Researcher: The target is a DUF2218 domain-containing protein from Maritalea, or possibly one domain of it: MKRSTAIFKTEKGERYLGQLVKHFAHKIDAAYEGDKGYIKFEFGTVNLNADHQGLNMLIDALDQEALDRTKKVTENHLVRFAFREELESLDWEDFSFNA

The starting binder is a nanobody: QVQLQESGGGLVQAGGSLRLSCVASGRPISKDVMVWFRQAPGKERKFVAAILMRRKNYAESVKGRFTISRDNAKNTVHLQMNSLKPEDTAVYYCHSFRSGMVWSYWGKGTQVTVSS

Structure prediction before any mutation:
Amino acid sequence: MKRSTAIFKTEKGERYLGQLVKHFAHKIDAAYEGDKGYIKFEFGTVNLNADHQGLNMLIDALDQEALDRTKKVTENHLVRFAFREELESLDWEDFSFNA
Amino acid sequence: QVQLQESGGGLVQAGGSLRLSCVASGRPISKDVMVWFRQAPGKERKFVAAILMRRKNYAESVKGRFTISRDNAKNTVHLQMNSLKPEDTAVYYCHSFRSGMVWSYWGKGTQVTVSS
Repeated sequence: MKRSTAIFKTEKGERYLGQLVKHFAHKIDAAYEGDKGYIKFEFGTVNLNADHQGLNMLIDALDQEALDRTKKVTENHLVRFAFREELESLDWEDFSFNA
Repeated sequence: QVQLQESGGGLVQAGGSLRLSCVASGRPISKDVMVWFRQAPGKERKFVAAILMRRKNYAESVKGRFTISRDNAKNTVHLQMNSLKPEDTAVYYCHSFRSGMVWSYWGKGTQVTVSS
């Protein structure tokens, strides 16, 4: 399993969480409850948590290609939704365990 | 529903040590990926260390100084922080997730301040 994390620093974390989940929920398994959410893409899962620091994102994917695809789709939509905050990209931080 | 509570933060001089604890409730954490993150004021949240079963991973900036461990009997994860530096100053957050599950959980954080 390949994993990565990022935070979008914002005071509107819960708003973006809901917007992101609602965008995908018509097509795939995605849901949110208050300040927590998830999006279960075919290629990877995004866990979403909003707090006072912003919107925390964690990706759990099967391999590197799936991880990169999940990063791109998540980042691209968030950048589009957060255009007024001038978000250009996320700083993804990868981590994994040895078998 | 999992709840995480961090403790053990505080003010310490450079070169000192602290031991953080993260107590979980709601389910056993023995099969969870448990992660410590930290966030300095005005900065992005950064990975520090993770544990899954007996496997551990550390950010390069903390290798050899920090040790993550888990006590399944107390449903607790620890972060032993040695040789602390001013750049280690941050709020430290505990995070819990499990592959195949869709929810993950964050603690509220504990402040660590390292003075010169």

Where do they meet?

Modeller: Mostly along the target's strands. Numbering each chain sequentially, the binder's CDR2 loop covers target Phe95 and Phe97, while CDR3 reaches target Arg3, Tyr38, Asn47, Leu58 and Asp60. The binder's framework also contributes. All structures and binding outcomes here are computed predictions, not measurements.

Researcher: What happens with threonine in place of Lys56 in CDR2, plus tyrosine in place of Phe97 and isoleucine in place of Ser99 in CDR3?

Modeller: Predicted affinity falls sharply. Originally, binder Phe97 rests against target Arg3, Leu58 and Asp60, and Ser99 hydrogen-bonds to that arginine and aspartate. Isoleucine cannot make those bonds, but the variant has no reliable pose to confirm a cause.

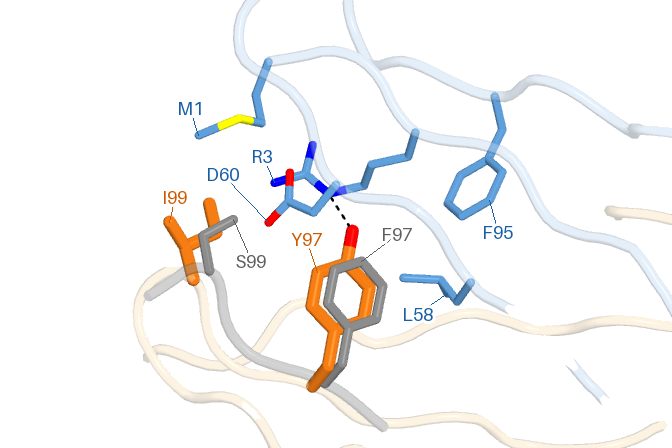
Tyrosine at 97 and isoleucine at 99 near target Arg3, Leu58 and Asp60, with old side chains gray, new ones orange and target residues blue. The close-ups each come from a single predicted structure, whose polar contacts are dashed; the text counts only contacts that most of the models share.

Researcher: And valine in place of each of Ile51, Asn57 and Phe97?

Modeller: This variant is predicted to bind far more weakly. Valine cannot reproduce Asn57's hydrogen bond to the target Ser96 backbone, or fill the space of a phenylalanine ring. With the pose uncertain, no single swap can be blamed.

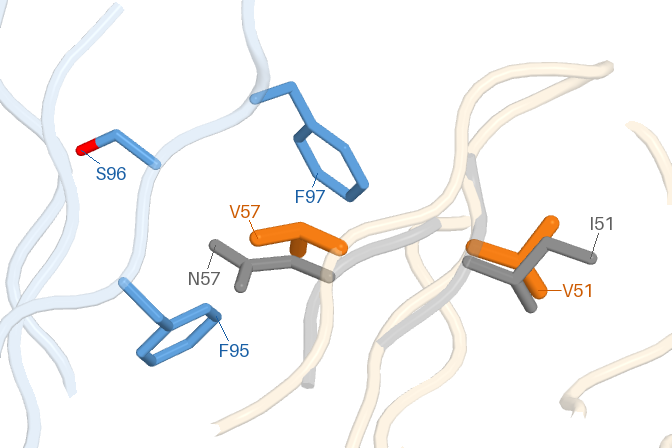
Valines at 51 and 57 near target Phe95, Ser96 and Phe97.

Researcher: What about tyrosine in place of Phe97, isoleucine in place of Ser99 and lysine in place of Met101, all in CDR3?

Modeller: Predicted affinity falls, and the starting design remains the baseline. Met101 only grazes target Asn47, so the missing serine hydroxyl is a likelier suspect, though again the complex is too uncertain to read.

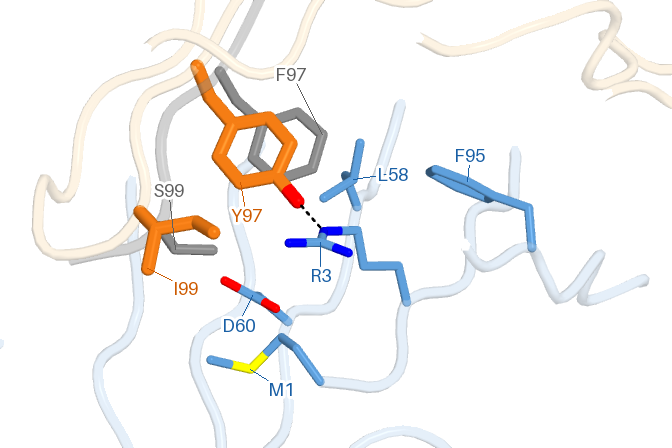
Tyrosine at 97 and isoleucine at 99 near target Arg3, Leu58 and Asp60.

Researcher: Glycine in place of Ser99, alone?

Modeller: Predicted affinity falls steeply. No dependable pose emerges, but this swap isolates the serine. Its hydrogen bonds to target Arg3 and Asp60 probably anchor CDR3, and glycine may also loosen the loop.

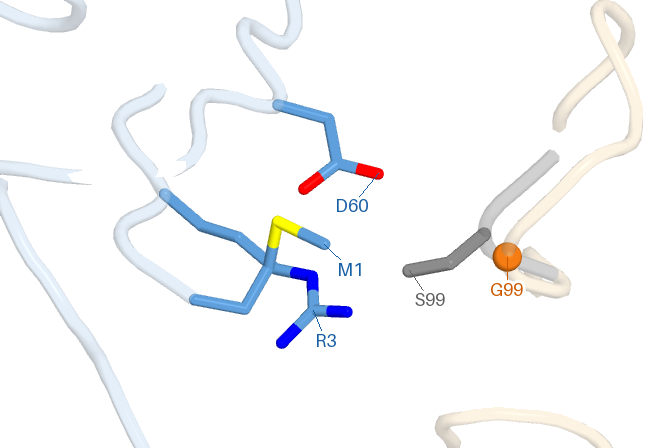
Glycine at 99 near target Arg3 and Asp60.

Researcher: How about glutamate in place of Leu52, alanine in place of Asn57 and asparagine in place of Ser104?

Modeller: That variant is predicted to bind much more tightly and becomes the baseline. In CDR2, Glu52 keeps leucine's contact with target Phe97 and adds a salt bridge to target Arg3. Ala57 gives up the bond to target Ser96 but still lies against the same ring. In CDR3, position 104 trades a hydrogen bond with target Asn49 for one with the Leu48 backbone. The charge pairing is a plausible contributor, though the swaps come together.

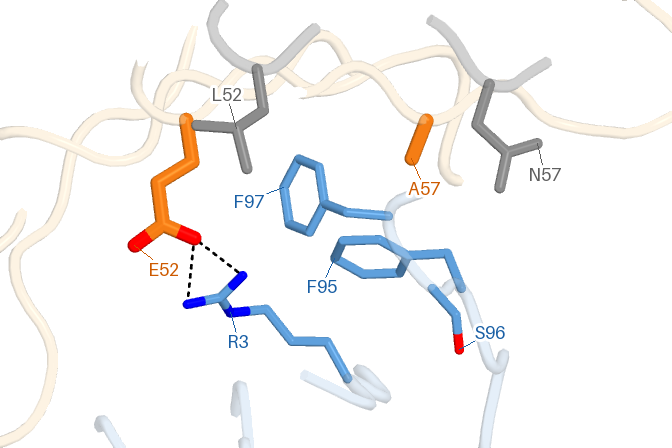
Glutamate at 52 and alanine at 57 near target Arg3, Phe95, Ser96 and Phe97.

Researcher: Threonine in place of Lys56, lysine in place of Met101 and leucine in place of Val102?

Modeller: Predicted affinity rises, and all three are carried forward. Val102 touches target Ala31 and Tyr38, whereas the longer leucine spreads across Tyr32, Lys36, Gly37 and Tyr38, perhaps burying more surface. Position 56 keeps its backbone bond to target Asn98, and 101 stays peripheral.

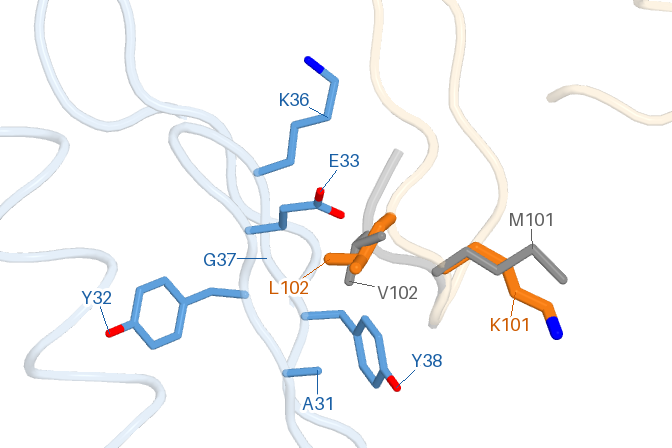
Leucine at 102 and lysine at 101, with target Tyr32, Lys36, Gly37 and Tyr38.

Researcher: Tyrosine in place of Ile51, glycine in place of Arg98 and arginine in place of Gly100?

Modeller: The result is a large fall in predicted affinity. Positions 51 and 98 have little target contact before or after. Gly100's backbone hydrogen bond to target Asn47 disappears, as does Ser99's bond to target Asp60, suggesting that CDR3 has shifted.

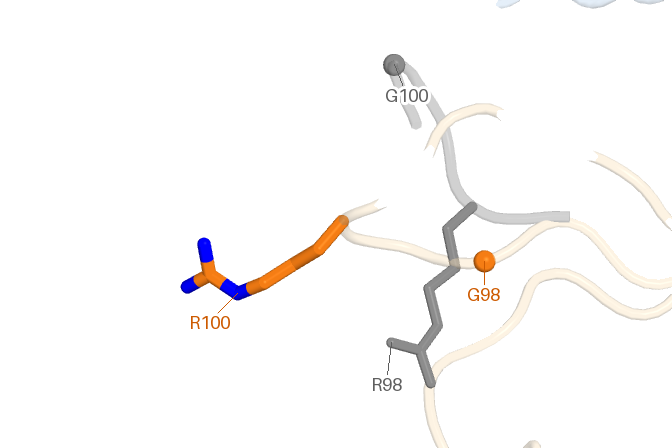
Arginine at 100 and glycine at 98, with the old binder laid onto the new pose and no target residue close enough to draw.

Researcher: Glutamine in place of Ser99, tryptophan in place of Gly100 and valine in place of Lys101?

Modeller: It is predicted to bind much more weakly. Gln99 still bonds to target Asp60, and Val101 hardly reaches the target. Trp100 leans on target Lys40 and Thr45, but the backbone bond to Asn47 is gone. Added bulk apparently cannot replace that close approach.

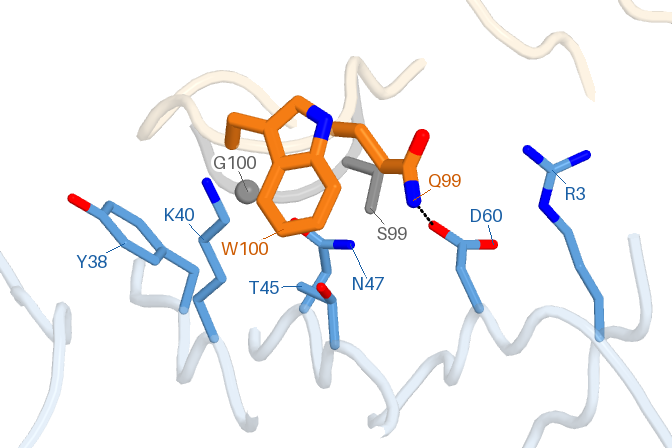
Tryptophan at 100 and glutamine at 99 near target Lys40, Thr45, Asn47 and Asp60.

Researcher: Proline in place of Glu52?

Modeller: Predicted affinity falls. Proline touches target Arg3 but cannot pair with its charge, and both it and Ala50 lose contact with target Phe97. New contacts near target Ser96 evidently do not compensate. This supports a role for the glutamate, although proline also constrains the backbone.

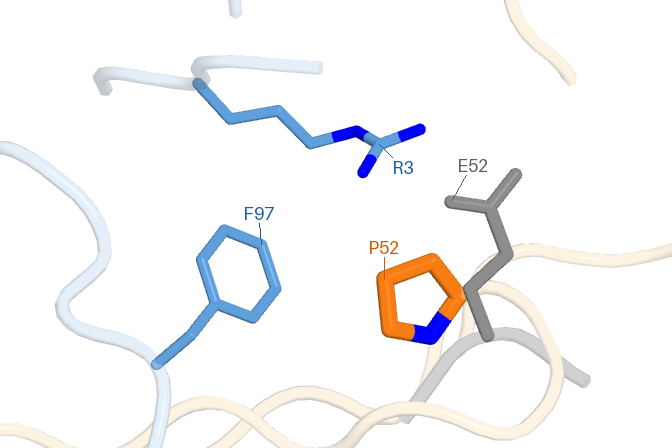
Proline at 52 near target Arg3 and Phe97.

Researcher: Valine in place of Gly100?

Modeller: Even alone, this makes predicted affinity fall sharply. The backbone bond to target Asn47 vanishes, and binder Leu102 and Asn104 each lose a contact. A branched side chain probably does not fit the turn that brings CDR3 against this strand.

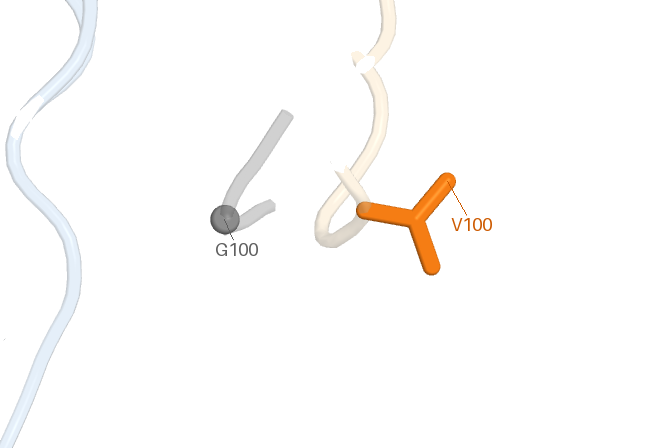
Valine at 100, with the old binder laid onto the new pose and no target residue close enough to draw.

Researcher: Proline in place of Ile51, leucine in place of Asn104 and glutamate in place of Tyr105?

Modeller: Predicted affinity is essentially unchanged, so the baseline stays. Leu104 preserves the backbone bond to target Lys36 and the packing on Lys36 and Asn49. Glu105 turns simple contact with that lysine into a salt bridge, while Pro51 loses a faint touch and Ala50 leaves target Phe97. Gains and losses may cancel.

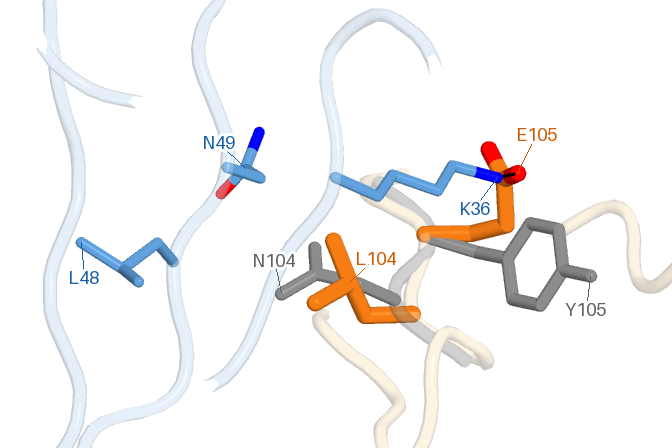
Leucine at 104 and glutamate at 105 near target Lys36, Leu48 and Asn49.

Researcher: Tryptophan in place of Ala50, in CDR2?

Modeller: The variant is predicted to bind far more weakly. Alanine fits against both target Phe95 and Phe97, but tryptophan keeps only Phe95. Binder Glu52 and Ala57 also lose contacts with these rings, suggesting that the bulky side chain pries the surfaces apart.

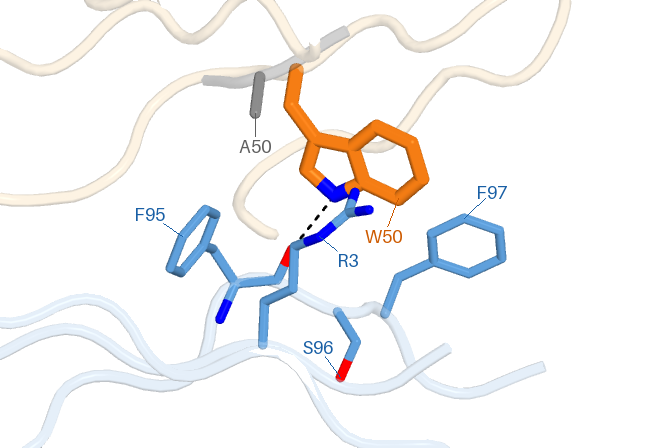
Tryptophan at 50 near target Arg3, Phe95 and Phe97.

Researcher: Tyrosine in place of the binder's Phe97, by itself?

Modeller: Predicted affinity rises, giving a new baseline. The ring still sits on target Asn47 and Leu58, and tyrosine adds a hydrogen bond to target Arg3. Binder Ser99 also gains one to target Asn47. A hydroxyl seems to suit this polar edge. The earlier tyrosine variants also lacked Ser99, which may have masked any benefit.

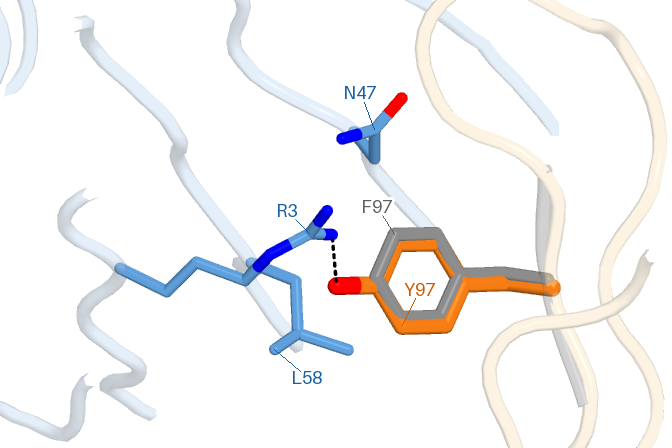
Tyrosine at 97 with target Arg3, Asn47 and Leu58.

Researcher: Proline in place of Ala50?

Modeller: That is predicted to bind more weakly. Proline touches both target phenylalanines, just as alanine does, so the contacts offer little explanation. Backbone strain is possible.

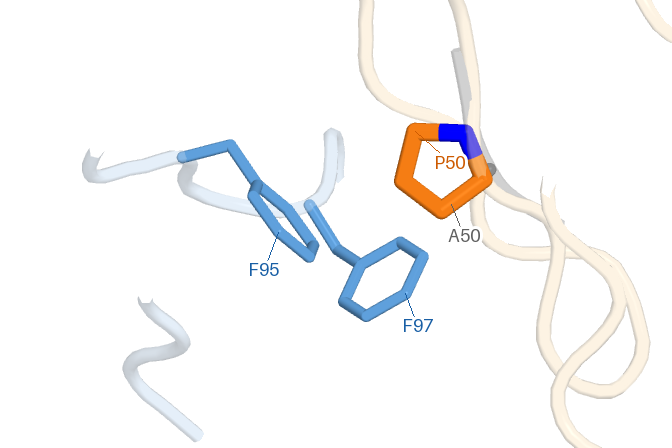
Proline at 50 beside target Phe95 and Phe97.

Researcher: Serine in place of Gly100, threonine in place of Lys101 and leucine in place of Tyr105?

Modeller: Predicted affinity holds steady, and the baseline is retained. Ser100 keeps the backbone bond to target Asn47 and adds a hydrogen bond to Thr45, while 101 and 105 remain marginal. Position 100 apparently has room for a small polar side chain.

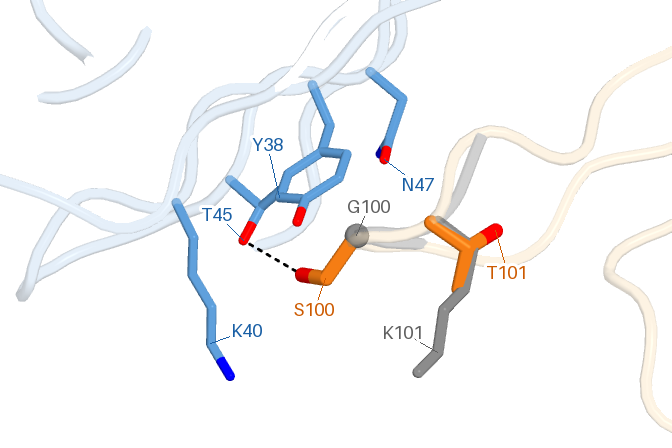
Serine at 100 and threonine at 101 near target Tyr38, Thr45 and Asn47.

Researcher: Asparagine in place of Val33 in CDR1, methionine in place of Lys101 and tyrosine in place of Asn104?

Modeller: Predicted affinity barely moves, so none is kept. Positions 33 and 101 offer little contact either way. Tyr104 bonds to target Gly37 and Asn47 instead of Lys36 and Leu48, while binder Tyr97 switches its bond from target Arg3 to Asp60. It looks like an even exchange.

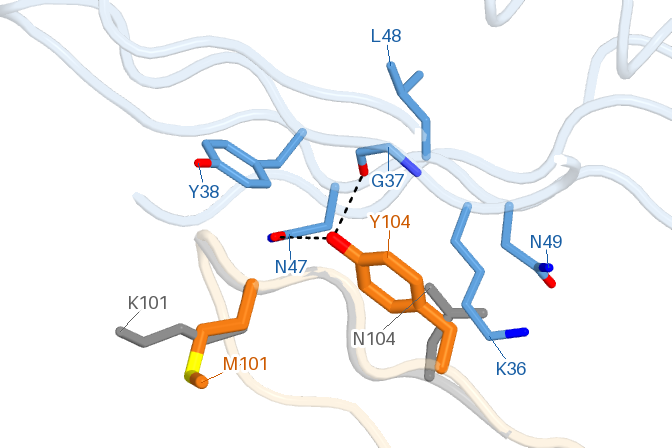
Tyrosine at 104 and methionine at 101 near target Lys36, Gly37, Asn47 and Asn49.

Researcher: Glutamine in place of Glu52, asparagine in place of Ser99 and isoleucine in place of Leu102?

Modeller: Predicted affinity falls a long way. Gln52 reduces the salt bridge with target Arg3 to a neutral hydrogen bond. Asn99 touches target Thr45 and Asp60 without either of serine's bonds, and Ile102 slips off target Tyr32 and Gly37. Any of these could contribute.

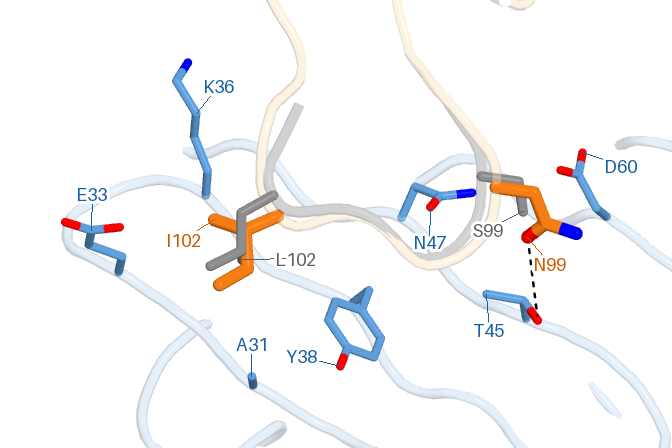
Isoleucine at 102 and asparagine at 99, with target Lys36, Tyr38, Thr45 and Asp60.

Researcher: Lysine in place of Glu52, leucine in place of Ser99 and proline in place of Gly100?

Modeller: Here the binder is predicted to bind much more weakly. Lys52 puts a positive charge beside target Arg3, likely turning attraction into repulsion. Leu99 and Pro100 find some packing but forfeit their positions' hydrogen bonds to target Asn47 and Asp60.

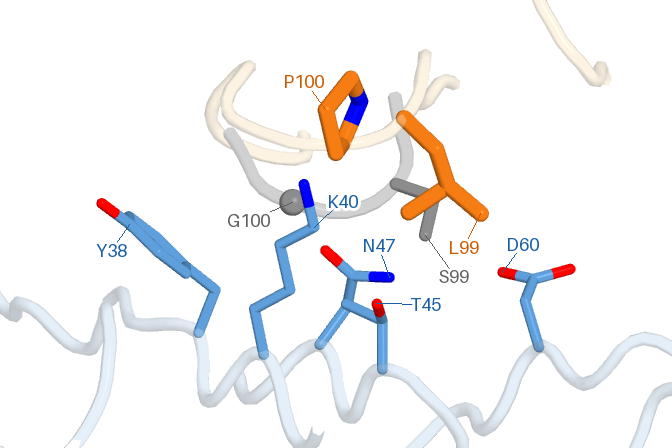
Leucine at 99 and proline at 100 near target Lys40, Thr45, Asn47 and Asp60.

Researcher: Tryptophan in place of Arg55, aspartate in place of Ser99 and leucine in place of Lys101?

Modeller: Predicted affinity falls. In CDR2, Trp55 extends contact from target Phe97 to Asn98 and Ala99, and Leu101 remains peripheral. Asp99 keeps the bond to target Asn47 but faces Asp60 with a like charge, which may outweigh the extra packing.

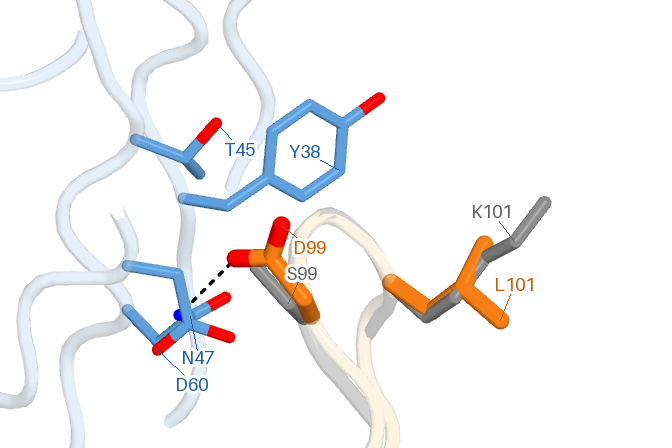
Aspartate at 99 and leucine at 101 near target Tyr38, Asn47 and Asp60.

Researcher: Which design comes out best overall?

Modeller: The baseline carrying Glu52, Thr56, Ala57, Tyr97, Lys101, Leu102 and Asn104. It has a confidently modelled interface and is predicted to bind far more tightly than the start.

Its sequence is: QVQLQESGGGLVQAGGSLRLSCVASGRPISKDVMVWFRQAPGKERKFVAAIEMRRTAYAESVKGRFTISRDNAKNTVHLQMNSLKPEDTAVYYCHSYRSGKLWNYWGKGTQVTVSS

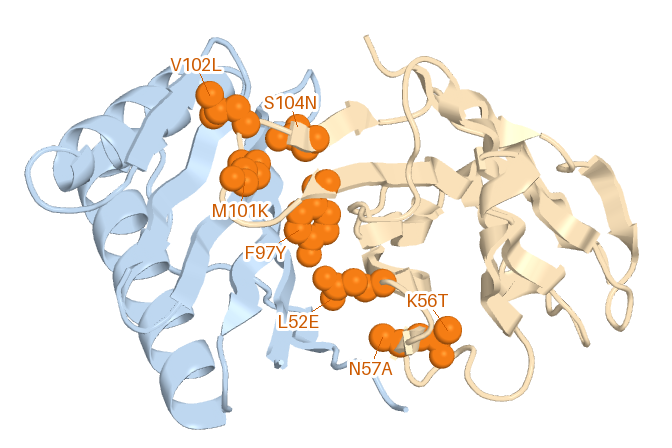
The whole final complex, target pale blue and binder pale orange, with side chains that differ from the start as orange spheres.

Researcher: So what does this target want from a binder?

Modeller: The predictions favor glutamate at 52 and tyrosine at 97, both engaging target Arg3, and alanine at 50 against target Phe95 and Phe97. In CDR3, they favor serine at 99, bonding to target Asn47 and Asp60, and glycine or serine at 100, preserving the backbone bond to Asn47. Leucine at 102 suits the patch around target Tyr38, though its benefit is not isolated. The framework supplies salt bridges from Arg45 and Lys46 to target Asp51 and Asp91, while binder positions 101, 104 and 105 look tolerant. The predictions argue against bulk at 50 or 100, proline at 50 or 52, replacing Ser99, and like charges facing target Arg3 or Asp60.